Client: The target's only tryptophan lies in the binding site, alongside exposed phenylalanines and lysines. The protein is a bacterial cold-shock domain (CSD) protein, and the binder is an antibody Fv.

Target sequence: MAQGTVKWFNGAKGFGFITPEGGGADLFVHSSALGGDLQRLEDGQSVRFTVTQGAKGLQATEVSTC

Starting antibody: VH: QVQLQESGPGLVKPSETLSLTCTVSGGSISLLKYTWGWIRQPPGKGLEWIGSILNAENTDYNPSLKSRVTISVDTSKNQFSLKMNSMTAADTAVYYCAREDLILVDQPRGTISFYFAYWGQGTLVTVSS VL: QSALTQPPSVSGAPGQRVAISCTGSSAIIGGGSAFHWYQQLPRTAPKLLIYGSTNRASGVPDRFSGSQSGTSASLVITGLQPEDEADYFCQSYVRRSDVVVFGTGTKVTVL

Folding the sequences together gives this model.
Amino acid sequence: MAQGTVKWFNGAKGFGFITPEGGGADLFVHSSALGGDLQRLEDGQSVRFTVTQGAKGLQATEVSTC
Amino acid sequence: QVQLQESGPGLVKPSETLSLTCTVSGGSISLLKYTWGWIRQPPGKGLEWIGSILNAENTDYNPSLKSRVTISVDTSKNQFSLKMNSMTAADTAVYYCAREDLILVDQPRGTISFYFAYWGQGTLVTVSS
Amino acid sequence: QSALTQPPSVSGAPGQRVAISCTGSSAIIGGGSAFHWYQQLPRTAPKLLIYGSTNRASGVPDRFSGSQSGTSASLVITGLQPEDEADYFCQSYVRRSDVVVFGTGTKVTVL
């Protein structure tokens, strides 16, 4: 499980980006990849996630709040 | 295979409220994988996006229509609906529901777009006294 | 003014190549946009042809191709067939404002 901070999340359209702790490229996150009952993220929120290789780059999955 | 079907009245009187429902089969609204959209087309004219819904608390509307449009979802029936208040003759159109898909075009730049992968057959709504 | 402008009509004989432009207003569309294309046969719902500017939807013949330059896009039909006679719409998403915009539409006539 990696950690990071929500850079921004567009709740209306269900997507956003996470800045990973320790650096590296921002990670795409889709609302369908949120864990538990979580339906959206808030800007600046601390999160845990699994890094998964997607078709267009690395993505965050199984995202939960810290 | 996802299928969408519009239902509702074909005739609405001026100043009254349009109410349409889209029934989704072959997929689930509750999974938050897609947004679900309404688009309209006046006879012989182009397409106008009305709005899209992800879930009960998250909707996105065309600013030109936002003051009189409400889109809602009923996950237990796997349906989403359109209400449009204060109908006029200018609102006469074929109304479509559609599944709206996200595409990630360029992740480092954050390039995201949305397109309509599957459409219902459309339903003509006529506004007439 | 429309954010996405298309020619009202284009025509070609069977077997010929036609191209449909979708000209975006740079002030409204902005950078980092993608373009999608729909075919609408008479009295039918639109059908997805191209998504992400260049990807053909499932079942779409390879004679249809899409491209993008800046805030503008193009749909090309090679080997034009009689069944290609339809209306064609481009579409984009403006992320800054969360707005979906459709192009003005182009009628393709097969001579």

How should I read your answers?

Consultant: Every structure and every change in binding here is a computer's prediction rather than a laboratory observation. Antibody residues are marked heavy or light and numbered sequentially along each chain; unmarked residues belong to the target. Each round is compared with the template, the best design so far.

Client: Round one puts glycine in place of heavy Lys33, in CDR-H1, and leucine in place of heavy Gly110, in CDR-H3. What happens?

Consultant: Heavy Lys33 grazes His30 and Ser32, and heavy Gly110 grazes Phe17. The pair comes out far behind in the prediction, with no reliable pose to inspect. Adding one glycine and removing another could reshape both loops, but the blame cannot be divided.

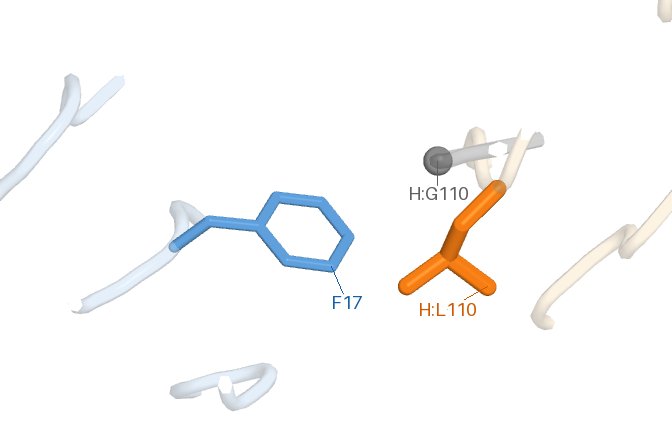
Leucine in place of heavy Gly110 near Phe17, overlaid on the template's pose, with the old residue gray, the new one orange and the target's residues blue. These views use one predicted model apiece and draw its polar contacts as dashes; the discussion ignores those that don't recur across predictions.

Client: What about valine in place of heavy Ile112?

Consultant: That CDR-H3 isoleucine rests against Phe15 and Phe28. Predicted affinity is much higher with valine, and this becomes the template. Valine keeps Phe15 but gives up Phe28, while heavy Gln107 also leaves Phe28 and light Tyr93 eases off Lys13. Lost contacts don't explain a gain, though a smaller hydrophobic side chain may let the loop settle better.

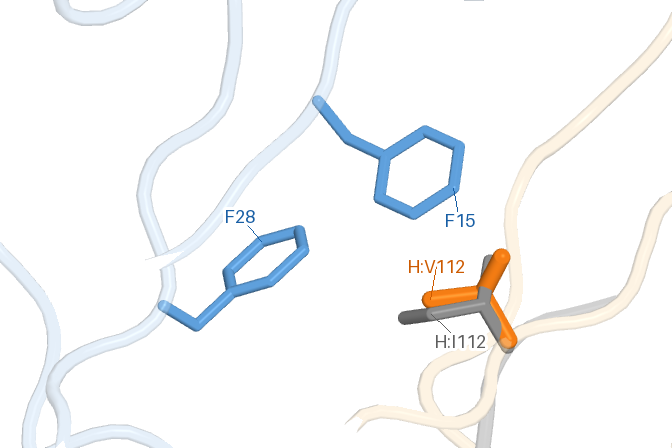
Valine in place of heavy Ile112, with Phe15 and Phe28.

Client: And asparagine in place of heavy Leu54, together with valine in place of heavy Gly110?

Consultant: Heavy Leu54, in CDR-H2, lightly brushes Gly11, Ala12, Gly14 and Ser31; heavy Gly110 sits just within reach of Trp8 and Phe17. The combination underperforms badly in silico. Its position on the target is uncertain, so I can only suggest that the leucine supports its loop or that branched valine strains CDR-H3.

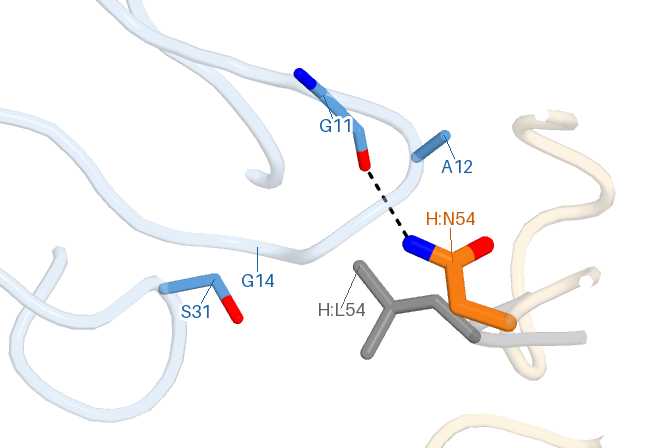
Asparagine in place of heavy Leu54, superimposed on the template's pose beside Gly11, Ala12, Gly14 and Ser31.

Client: How does glycine fare in place of heavy Asn58?

Consultant: This CDR-H2 asparagine lies against Gly11 and hydrogen-bonds to Arg40. The swap is expected to reduce affinity sharply. Glycine merely skims Gly11 and Ala12, although light Tyr93 regains Lys13. The amide probably matters because it both fills space beside the target's loop and offers the arginine a polar partner.

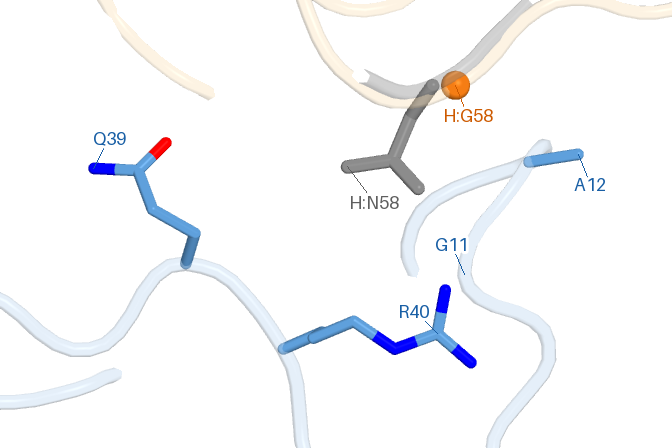
Glycine in place of heavy Asn58, with Gly11, Ala12, Gln39 and Arg40.

Client: Suppose glycine goes in place of heavy Leu32.

Consultant: The leucine, in CDR-H1, presses on Ser31 in a short target helix and hydrogen-bonds to it through its own backbone. Predicted affinity is far lower with glycine. Only faint contact with His30, Ser31 and Ser32 remains. Even the backbone bond goes, suggesting that the side chain holds the main chain in position.

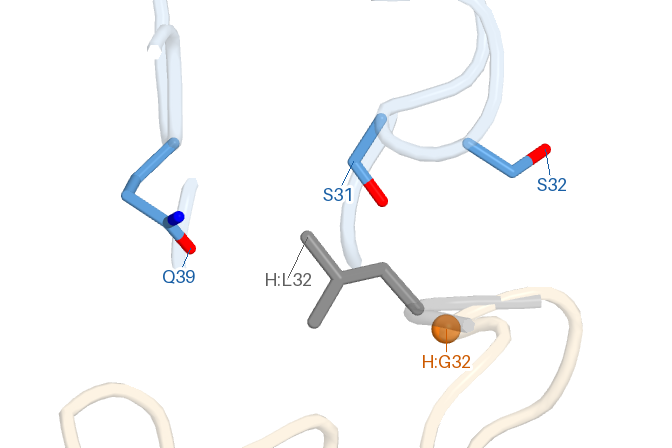
Glycine in place of heavy Leu32, with Ser31, Ser32 and Gln39.

Client: What of serine in place of heavy Asp60, plus proline in place of light Tyr93?

Consultant: Heavy Asp60, in CDR-H2, lies against Lys13 and forms a salt bridge with it. Light Tyr93, in CDR-L3, has glancing contact with Asn10, Lys13 and Phe15. This variant comes out behind in the prediction. Serine hardly reaches Lys13, and proline makes no lasting contact. Light Asp98 moves against Lys13, but heavy Leu32 loosens from Ser31 and light Arg95 from Trp8. The missing salt bridge is a plausible cause, as is proline distorting its loop.

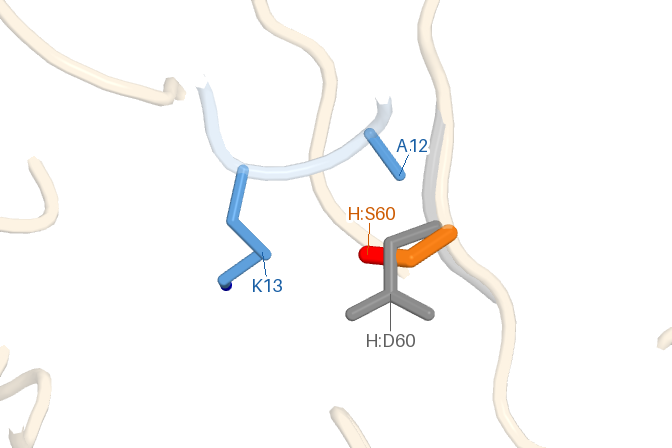
Serine in place of heavy Asp60, with Ala12 and Lys13.

Client: Round seven has methionine in place of heavy Leu32 and lysine in place of heavy Gly110.

Consultant: In the template, that leucine holds Ser31 and that glycine skirts Trp8 and Phe17. The two swaps together underperform in silico. Methionine keeps the backbone bond to Ser31 but leans on Gln39 instead, and the lysine hydrogen-bonds to the backbone of Lys56. Heavy Asp106 meets Lys56 and light Arg95 meets Phe15, yet heavy Gln107 loses its bonds to the backbone of Asp26 and Leu58. That rearrangement may cost more than the new contacts return; neither swap is tested alone.

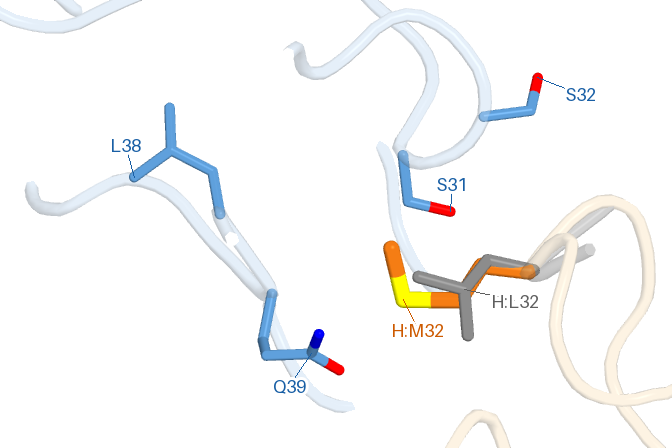
Methionine in place of heavy Leu32, with Ser31, Ser32, Leu38 and Gln39.

Client: How about valine in place of heavy Glu100 and tryptophan in place of heavy Gln107?

Consultant: Both are in CDR-H3. The glutamate forms a salt bridge with Lys13. The glutamine lies on Phe17 and Gly57 and hydrogen-bonds to the backbone of Asp26, Gly57 and Leu58. Predicted affinity is much lower. Valine has no stable target contact, and tryptophan rests on Phe17 and Asp26 without those bonds. The antibody shifts, with heavy Ser30 and heavy Lys33 gaining contacts while heavy Leu32 and heavy Asn58 lose some. Hydrophobic bulk seems a poor substitute for these polar anchors, though their separate costs are unknown.

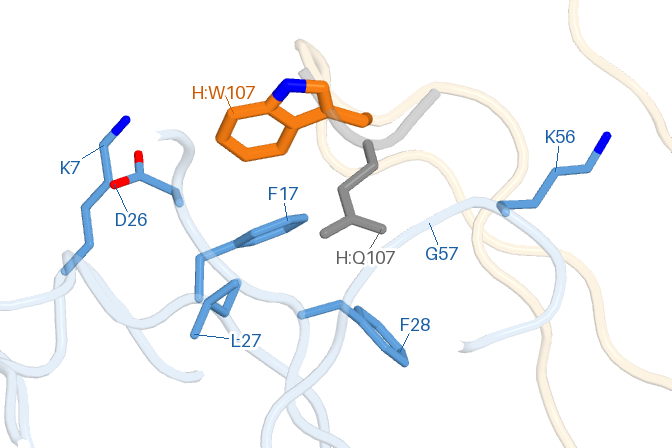
Tryptophan in place of heavy Gln107, with Lys7, Phe17, Asp26, Leu27, Phe28, Lys56 and Gly57.

Client: What does asparagine do in place of heavy Lys33?

Consultant: The lysine only just reaches His30 and Ser32. Replacing it is expected to reduce affinity greatly, and no trustworthy pose emerges. Such light contacts don't explain the loss. The lysine may support the antibody's own loops, which would also fit round one, where glycine takes this position.

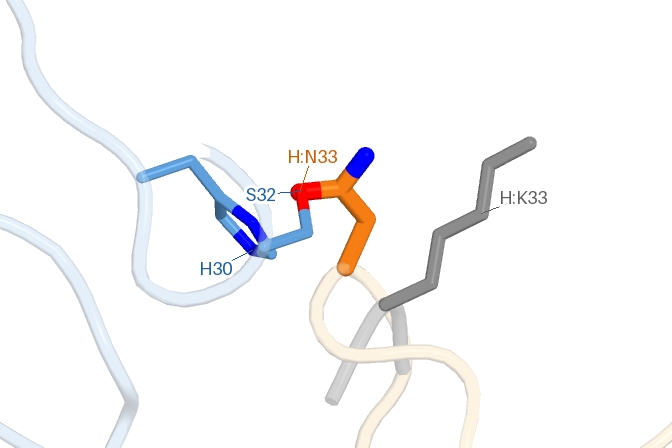
Asparagine in place of heavy Lys33, overlaid on the template's pose near His30 and Ser32.

Client: And glycines in place of both heavy Asn58 and heavy Val112?

Consultant: The asparagine engages Gly11 and Arg40, and the valine covers Phe15. This design comes out far behind in the prediction, without a dependable placement on the target. Glycine at heavy 58 is already costly alone, so the result says little about heavy 112, although stripping that side chain would presumably uncover Phe15.

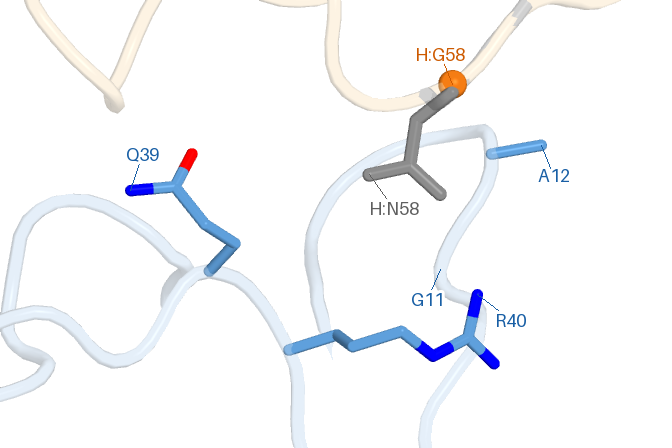
Glycine in place of heavy Asn58, superimposed on the template's pose with Gly11, Ala12, Gln39 and Arg40.

Client: What follows from glutamate in place of heavy Gly110 and glutamine in place of light Arg95?

Consultant: The glycine is marginally in touch with Trp8 and Phe17, and the CDR-L3 arginine lies on Trp8. The pair is expected to enhance affinity greatly, and both swaps join heavy Val112 in the template. The glutamate lies against Lys7 and Phe17, forms a salt bridge with Lys7 and hydrogen-bonds to Trp8, despite the like charge of Asp26 nearby. The glutamine settles on Phe15. Heavy Asn58 also gains Ala12, and heavy Val105 and heavy Gln107 engage Lys56. Adding an acid and removing a base plausibly suits this lysine-rich face, but neither swap can claim the gain alone.

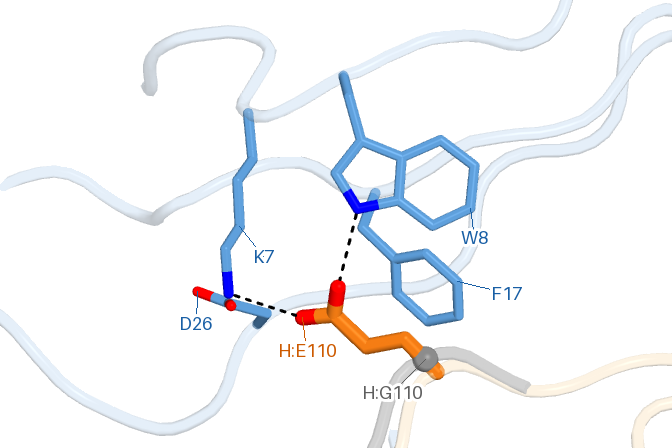
Glutamate in place of heavy Gly110, with Lys7, Trp8, Phe17 and Asp26.

Client: What about asparagine in place of heavy Leu102?

Consultant: This CDR-H3 leucine sits on Phe15 and Phe28. Asparagine underperforms by a wide margin in silico. It hydrogen-bonds to His30 but no longer covers the rings; heavy Asn58 also lets go of Ala12, and heavy Gln107 draws back from Phe17 and Lys56. A hydrogen bond apparently cannot repay the loss of hydrophobic contact with this aromatic patch.

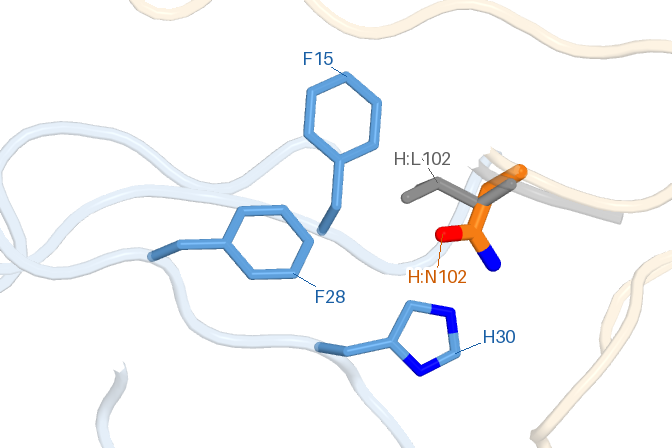
Asparagine in place of heavy Leu102, with Phe15, Phe28 and His30.

Client: And phenylalanine in place of heavy Leu54, with serine in place of heavy Asn58?

Consultant: The leucine skims the stretch from Gly11 to Gly14, as well as Ser31. The asparagine contacts Gly11 and Ala12 and bonds to Arg40. Predicted affinity is far lower. Phenylalanine meets Lys13, serine keeps only Ala12, and the pose moves. Some contacts appear elsewhere, but heavy Leu32 loses Ser31 and heavy Asn55 loses its hydrogen bond to Gln39. Serine, like glycine, may be too short for Arg40, and the ring may crowd the target's loop.

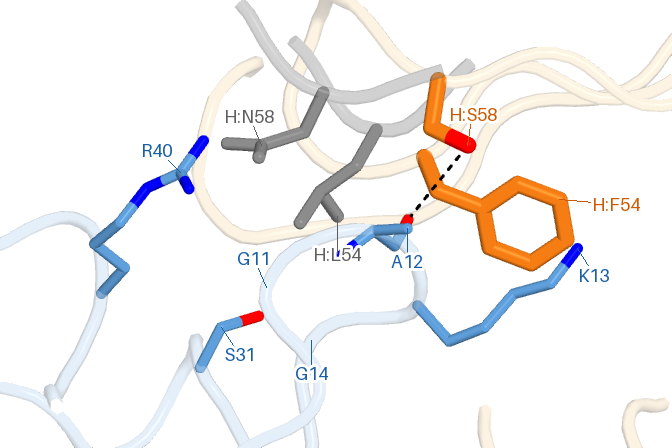
Phenylalanine in place of heavy Leu54 and serine in place of heavy Asn58, with Gly11, Ala12, Lys13, Gly14, Ser31 and Arg40.

Client: How does leucine do in place of heavy Phe114?

Consultant: This CDR-H3 ring touches both Lys13 and Phe15. Leucine comes out behind in the prediction. It retains Lys13 but loses Phe15, so the ring's reach and aromatic contact probably offer something that hydrophobicity alone does not.

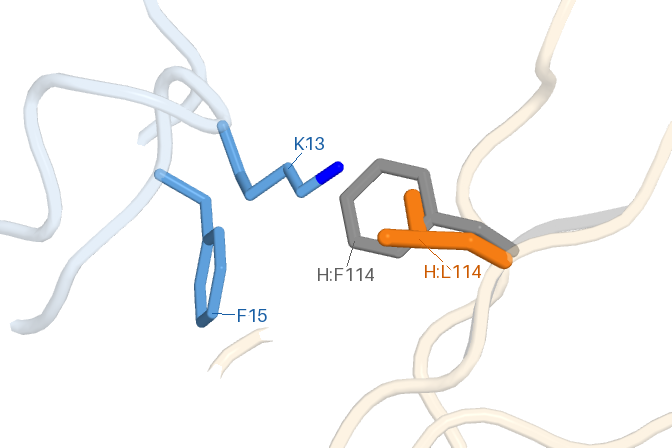
Leucine in place of heavy Phe114, with Lys13 and Phe15.

Client: What happens with tyrosine in place of heavy Ser52?

Consultant: The serine, in CDR-H2, has only a slight contact with Lys13. Tyrosine is expected to reduce affinity substantially. It presses on Ala12 and Lys13 and hydrogen-bonds to the backbone of Ala12, but heavy Asp60 loses its salt bridge to Lys13, and heavy Leu104 its backbone bond to Lys56. The large ring seems to separate Lys13 from an acidic partner.

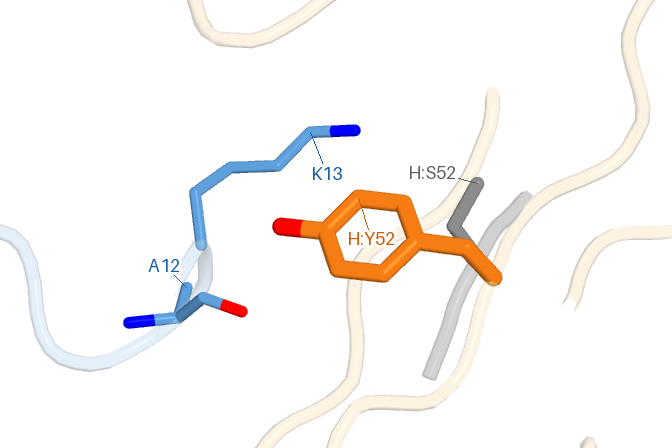
Tyrosine in place of heavy Ser52, with Ala12 and Lys13.

Client: Which design is best overall?

Consultant: The template from round eleven, with valine in place of heavy Ile112, glutamate in place of heavy Gly110 and glutamine in place of light Arg95. It far outperforms the starting antibody in silico, and its interface is modelled with confidence.

Final antibody: VH: QVQLQESGPGLVKPSETLSLTCTVSGGSISLLKYTWGWIRQPPGKGLEWIGSILNAENTDYNPSLKSRVTISVDTSKNQFSLKMNSMTAADTAVYYCAREDLILVDQPRETVSFYFAYWGQGTLVTVSS VL: QSALTQPPSVSGAPGQRVAISCTGSSAIIGGGSAFHWYQQLPRTAPKLLIYGSTNRASGVPDRFSGSQSGTSASLVITGLQPEDEADYFCQSYVQRSDVVVFGTGTKVTVL

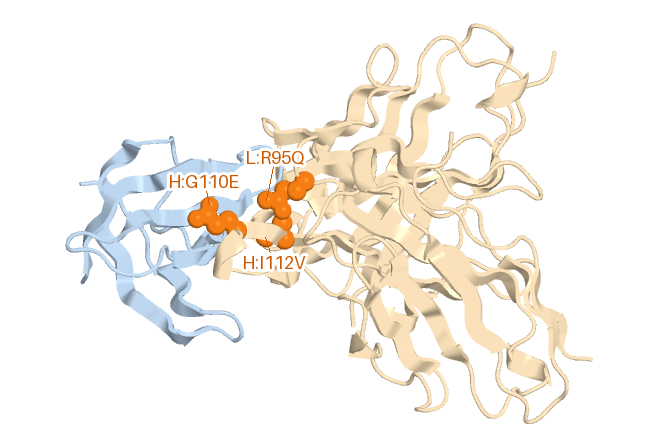
The whole final complex, with the target pale blue, the antibody pale orange and the side chains that differ from the start as orange spheres.

Client: So what does this target want from a binder?

Consultant: The predictions favor a fitted hydrophobic cover for its aromatic patch: heavy Leu102 over Phe15 and Phe28, with compact heavy Val112 and aromatic heavy Phe114 on Phe15. Around it, they favor acids facing the lysines, with heavy Asp60 and heavy Glu100 at Lys13 and heavy Glu110 at Lys7, the last accompanied by neutral light Gln95. Evidence for those acids comes mainly from paired swaps.

At the rim, they favor amides that reach their partners, heavy Asn58 for Arg40 and heavy Gln107 for the target's backbone, along with heavy Leu32 against Ser31 and a retained heavy Lys33. They count against trimming heavy 32 or heavy 58 to glycine, making heavy 102 polar, and adding bulk at heavy 52, where a small side chain leaves Lys13 room for its salt bridge.